Designing a minibinder against a Pseudobutyrivibrio MerR family regulator

Target sequence: MITLKELCDYTRVTRRTIQGYEEKGLLKSVSKNKMGHLLYDSESIEQVNLIRFYQSIGFSLREIKHFEEMDPVEFKKLMEEKIVTLQAESILVKDKIKKIHSIIDDGVQFPWKE

Starting binder sequence: QKMSLMKMASAAARIAFKFINRASKQGHYGHHDDDDDDDDYGHYASPEAQQIAINLFLRFLEKLAKQ

Structure prediction before any mutation:
């Protein structure tokens, strides 16, 4: 059993982050000590790290809440669709970079040099 | 020994998360301690790094499920 502070230290998140997960129903404390402090276990650490991973690849807490209800086929399809979305975003970013480079190459000409 | 789906997902996520955390730090040059302000606004890796992370996650998850 670990305290909220220890949970935050182990998972490198803030108390506000843990409270947000609990408010969304993604995390639940295991018990309280006699002073009323919330206590967590090793499954709590695993759950926080898993949520953080899902957020790091672009899922919202609302989307993550639905993952536990998905069967494996639906979950895999959702992840594959996310990859397709990320591929499209990558292409758009690369296109923007090319446009910026073209502006730099054309815009660095010095028209006052005549 | 039977792993629950959550434990398999957590194990796969640990590997993919190490990758994406390193990629995020490289992609956010000049990012410093914005302590405690933006919990939902974490370190953002590039879309390419996120794709790699998802593929690592799925590959390891499938490997664990076949054990």
């Amino acid at each position: 059993m670990i305290t909220l502070k220890e949970l935050c230290d182990y998972t490198r998140v803030t108390r506000r982050t843990i409270q947000g997960y609990e408010e969304k129903g993604l995390l639940k404390s295991v018990s309280k000590n006699k002073m009323g402090h919330l206590l967590y276990d090793s499954e709590s650490i695993e759950q926080v790290n898993l949520i953080r991973f899902y957020q790091s690849i672009g899922f919202s807490l609302r989307e993550i809440k639905h993952f536990e209800e998905m069967d494996p086929v639906e979950f895999k399809k959702l992840m594959e669709e996310k990859i397709v979305t990320l591929q499209a975003e990558s292409i758009l970013v690369k296109d923007k970079i090319k446009k910026i480079h073209s502006i730099i190459d054309d815009g660095v000409q010095f028209p006052w040099k005549e | 020994q039977k792993m629950s789906l959550m434990k398999m997902a957590s194990a796969a996520a640990r590997i993919a998360f190490k990758f994406i955390n390193r990629a995020s730090k490289q992609g956010h040059y000049g990012h410093h301690d914005d302590d405690d302000d933006d919990d939902d606004y974490g370190h953002y890796a590039s879309p390419e790094a996120q794709q790699i992370a998802i593929n690592l996650f799925l590959r390891f998850l499938e490997k664990l499920a076949k054990q």

The target is a MerR family DNA-binding transcriptional regulator from Pseudobutyrivibrio, or possibly one domain of it. The site is mostly helical. It includes the hydrophobic target residues L50, F53, Y54, I57, F75, M79, I83 and L86, along with polar ones such as E46, R52, S56, K76, E89 and S90. The 67-residue binder meets it with two helices joined by a loop. All structures and effects described here come from a prediction model rather than measurement, and real binding may differ.

Each candidate is made from the best design so far, called the reference, and is compared with it.

R14→T yields a binder predicted to grip the target about as firmly as the reference does. Position 14 is on the binder's first helix, and neither arginine nor threonine makes lasting contact with the target, so the charge seems to matter little. The change is not kept.

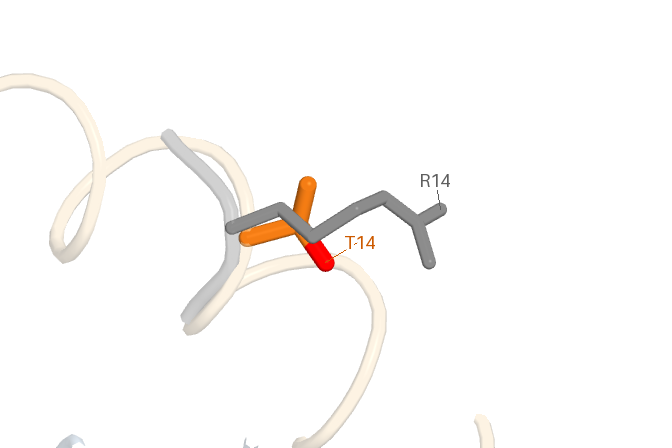
R14→T, with no target residue near enough to draw; close-ups show the old side chain in gray, the new in orange and target residues in blue. These views use one predicted model apiece and draw its polar contacts as dashes; some don't hold up in repeat predictions, and the text doesn't count them.

Incorporating A53→G + I54→D is expected to reduce affinity sharply. On the binder's second helix, A53 only grazes target F53 and I57, while I54 sits among target I57, M79, K82 and I83. The model cannot place the candidate reliably. Burying a carboxylate in a greasy patch is costly and glycine tends to destabilize helices, so either change could be responsible. Both are dropped.

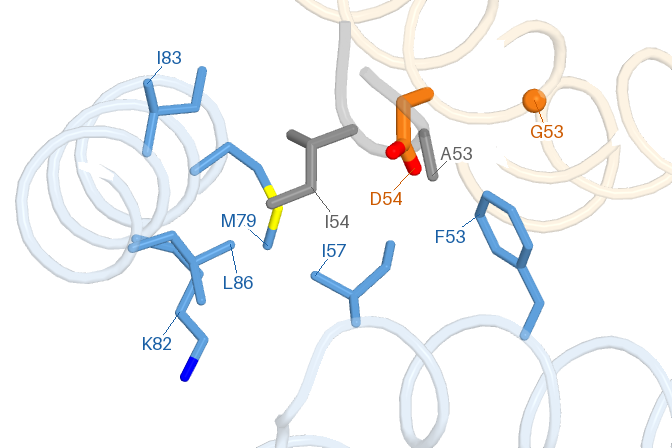
A53→G + I54→D, with target F53, I57, M79, K82, I83 and L86.

For the M6→L variant, predicted affinity stays roughly level. M6, early in the binder's first helix, rests against target E43. Leucine touches target E43 and E46, and the binder shifts on the target. One medium-sized hydrophobic side chain seems to serve about as well as the other, and methionine stays.

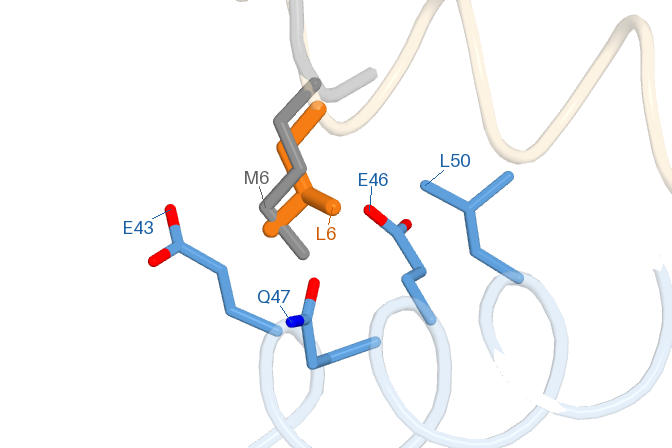
M6→L, with target E43, E46, Q47 and L50.

Relative to the reference, E48→D strengthens the modelled association. Near the start of the binder's second helix, glutamate lies against target S90 and hydrogen-bonds to it. Aspartate keeps that bond and adds a salt bridge to target K94, although binder Q50 loses its hydrogen bond to the backbone of target S56. The shorter side chain probably holds its charge in a better place for the lysine. This candidate becomes the reference.

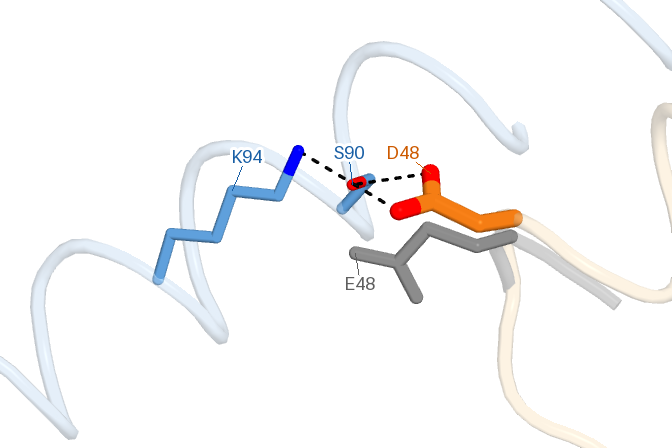
E48→D, with target S90 and K94.

With Q50→D, affinity is predicted to decrease greatly. Q50, on the binder's second helix, leans on target I57 and L86, whereas the aspartate candidate has no dependable binding mode. A short side chain would put its charge close to those hydrophobic residues, and target E89 nearby may repel it. Glutamine is retained.

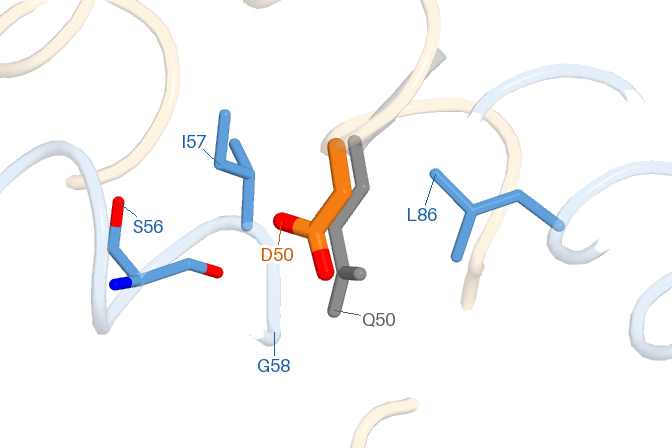
Q50→D laid onto the earlier design's pose, with target S56, I57, G58 and L86.

A13→H + N55→F yields a binder expected to hold the target far less firmly. In the reference, first-helix A13 sits against target F53, and second-helix N55 just brushes target I83. The candidate's placement is too uncertain to read contacts from. Histidine may be too large and polar for the space beside target F53, but its effect cannot be separated from that of the new phenylalanine. Neither is kept.

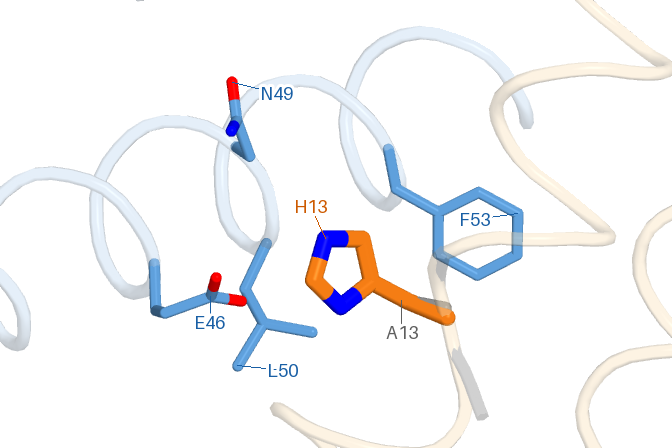
A13→H, with target E46, N49, L50 and F53.

Incorporating D35→E leaves computed affinity essentially unaltered. This position lies in the binder's loop, where neither acid engages the target steadily, so an extra methylene apparently has little to act on. The reference stands.

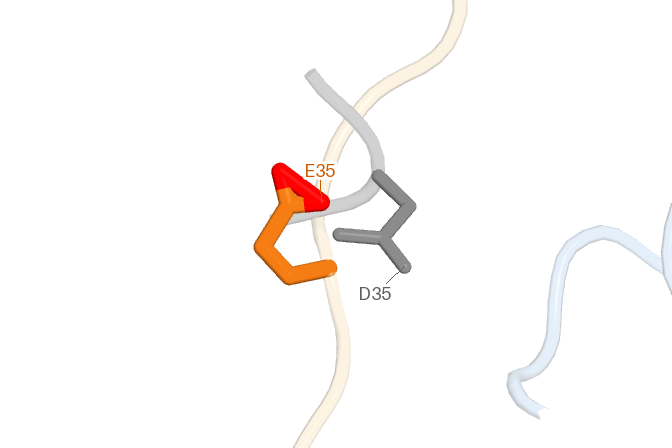
D35→E, with the old binder laid onto the new pose and no target residue near enough to draw.

For the A16→Y variant, predicted affinity falls steeply. Both side chains reach from the binder's first helix to target F53. With tyrosine, binder L5 and A13 pick up target F75 and L50 respectively, but binder I20 loses target S56. The large ring plausibly disturbs the seating of a helix that alanine allows to lie close. Alanine stays.

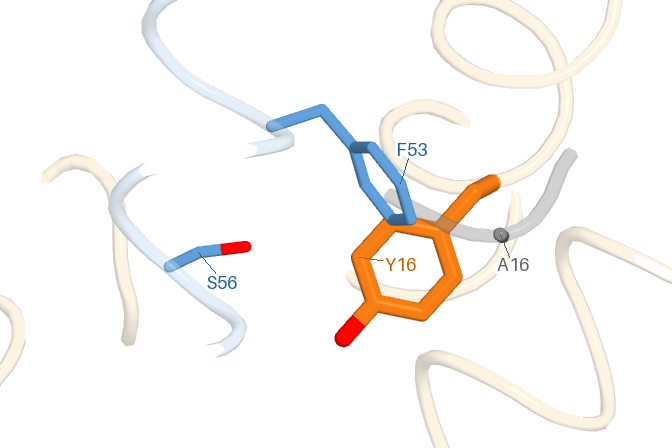
A16→Y, with target F53 and S56.

Relative to the reference, D48→H + N55→M weakens the predicted association. Histidine only skims target S90, giving up aspartate's hydrogen bond to it and the salt bridge to target K94. Methionine, like asparagine, hardly reaches target I83. Elsewhere, binder Q50 regains its bond to the target S56 backbone and binder Q51 meets target I83, while binder M6 leaves target Q47. The lost polar contacts at position 48 are a plausible cause, though neither change is tested alone. Both are discarded.

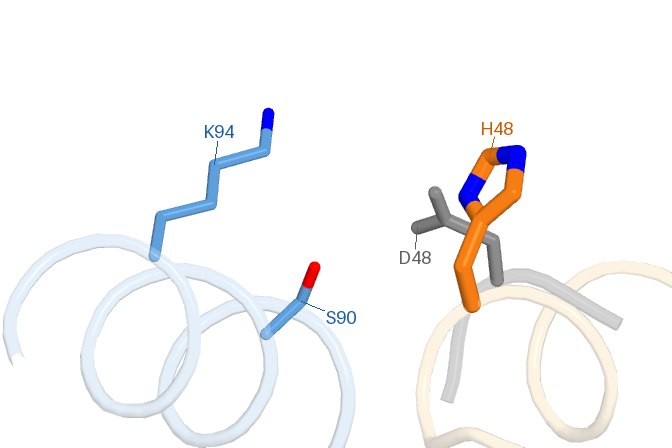
D48→H, with target S90 and K94.

With A16→S, affinity is expected to decrease. Serine still touches target F53. Binder S10 and F17 gain contact with target E46 and S56 respectively, and binder L61 loses target F75. Serine is nearly as small as alanine, so the likelier problem is a hydroxyl shielded from water against an aromatic ring. The change is not kept.

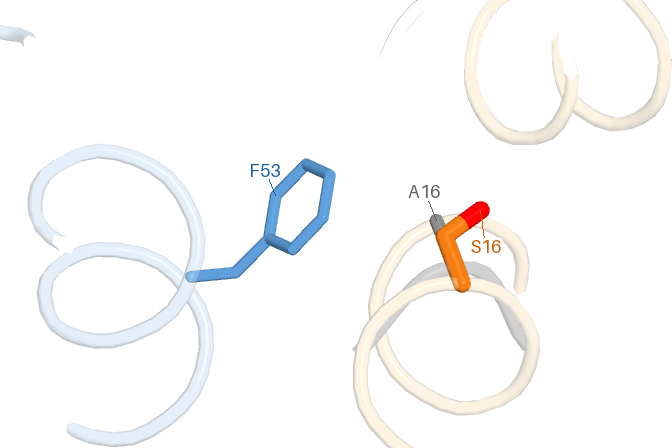
A16→S, with target F53.

A9→L yields a binder predicted to grip the target more firmly. Both residues contact target L50 from the first helix, but leucine offers more hydrophobic surface and probably fills space toward target Y54 and F75. Binder M6 now also reaches target L50. The shifts at binder S10, F17 and L61 seen with A16→S recur here, so they do not explain the gain. This candidate becomes the reference, carrying L9 and D48.

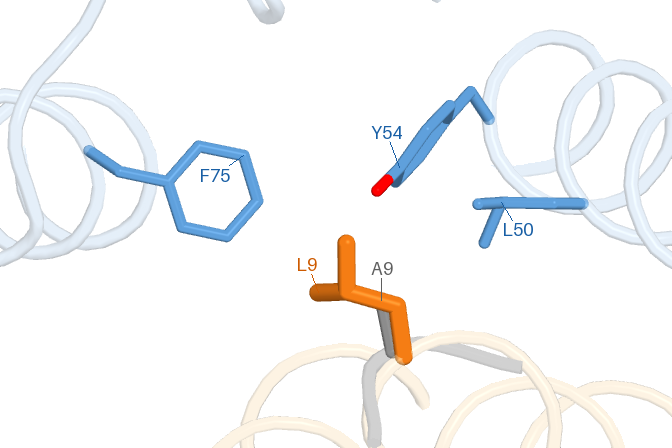
A9→L, with target L50, Y54 and F75.

Incorporating Q50→R makes little difference to modelled affinity. In the current reference, glutamine contacts target I57 and L86 and again hydrogen-bonds to the target S56 backbone. Arginine keeps the hydrophobic contacts and trades that bond for a salt bridge to target E89. The exchange appears roughly even, and the long stem may supply packing that aspartate could not. Glutamine stays.

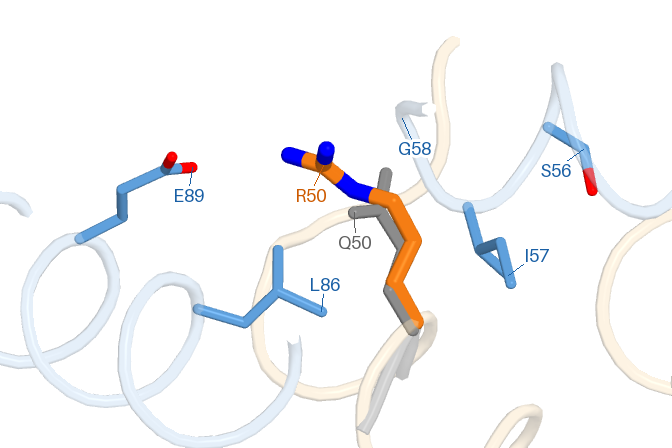
Q50→R, with target S56, I57, G58, L86 and E89.

For the R14→T + Q51→I variant, predicted affinity rises. Binder position 14 still has no stable partner on the target. On the second helix, isoleucine keeps glutamine's contacts with target L86 and Q87 and adds target I83, while binder Q50 loses its bond to the target S56 backbone. Since R14→T alone is neutral in the starting design, the gain probably comes from isoleucine covering more of the hydrophobic surface. Both changes enter the reference.

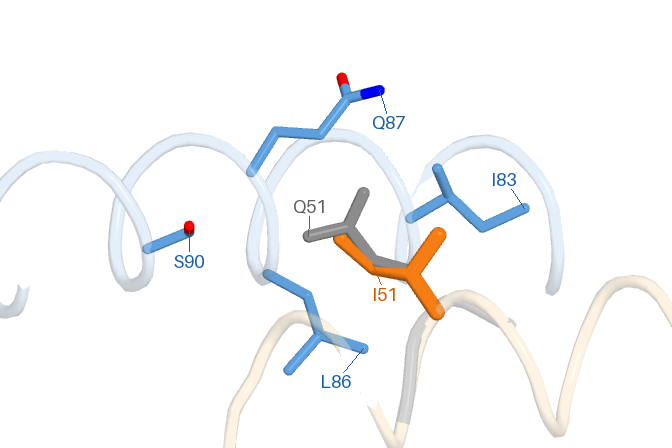
Q51→I, with target I83, L86, Q87 and S90.

Relative to the reference, I20→K greatly weakens the computed association. I20, on the binder's first helix, rests on target S56. Lysine keeps that contact and even hydrogen-bonds to the serine's backbone, while binder M6 loses target L50. These contacts do not readily explain so large a drop, though partly burying a charge near target I57 may cost more than the bond returns. Isoleucine is retained.

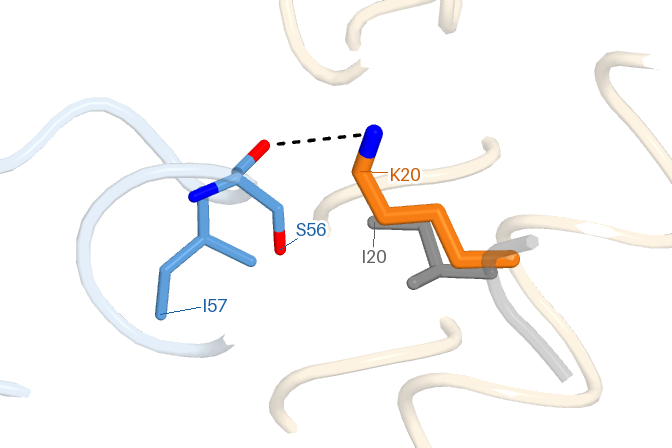
I20→K, with target S56 and I57.

With A16→R + L58→M, affinity is expected to decrease severely. Where alanine touches only target F53, arginine also presses on target N49 and R52, bringing like charges together. On the second helix, methionine extends leucine's contact with target M79 to target F75 and K76. The binder shifts, its M6 losing target Q47 and L50 and its K7 losing a salt bridge to target E46. Crowding and repulsion at position 16 would fit the other results there, but a share for L58→M cannot be excluded. Both are dropped.

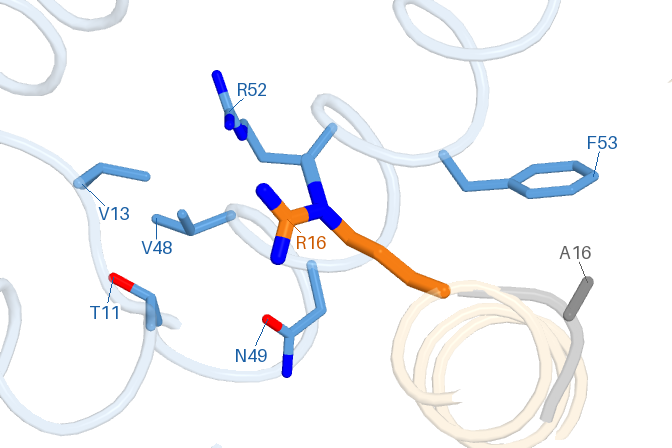
A16→R, with the old binder laid onto the new pose and target residues including N49, R52 and F53.

I54→F yields a binder predicted to grip the target much less firmly. Isoleucine fits among target I57, M79, K82 and I83, but with phenylalanine the model finds no convincing arrangement of the complex. Hydrophobicity alone seems insufficient here, perhaps because the rigid ring is too large for the pocket. The reference stands.

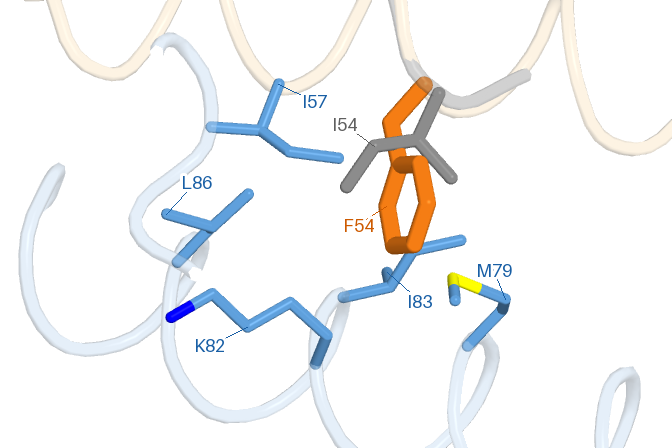
I54→F, with target I57, M79, K82, I83 and L86.

The best design overall carries A9→L + R14→T + E48→D + Q51→I. It is predicted to bind far better than the starting design, and its interface is modelled with confidence.

Final binder sequence: QKMSLMKMLSAAATIAFKFINRASKQGHYGHHDDDDDDDDYGHYASPDAQIIAINLFLRFLEKLAKQ

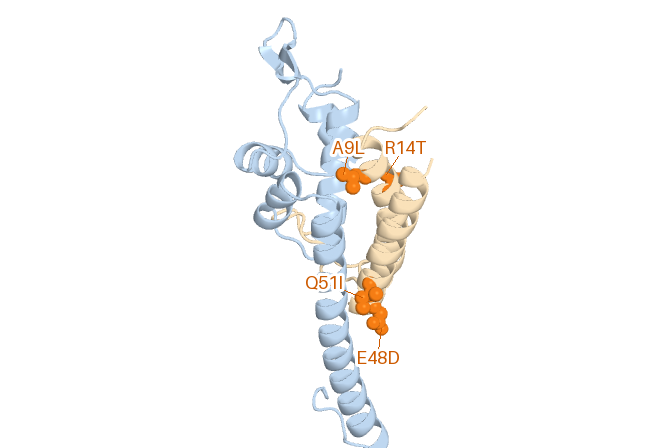
The final complex, with the target in pale blue, the binder in pale orange and side chains that differ from the start as orange spheres.

The predictions favor a binder whose two helices present a closely fitted hydrophobic face. On the first helix, that means leucine at position 9 against target L50, small alanines at 13 and 16 against target F53, and F17 and I20 covering the area around target S56. On the second, it means isoleucines at 51 and 54 on the patch around target I83. Binder F57 and L58 complete this face against target F53, Y54, F75 and M79, though neither is varied alone.

At the edges, the predictions favor aspartate at binder position 48, paired with target S90 and K94, and a long side chain such as glutamine or arginine at 50. Binder K7 and E62 form further salt bridges to target E46 and K76 respectively, while the substitutions tried at binder positions 6, 14 and 35 matter little. The predictions argue against bulk or polarity at 16, lysine at 20, aspartate at 50 and phenylalanine at 54. Histidine at 13 or 48 and aspartate at 54 also look worth avoiding, although that evidence comes only from paired changes.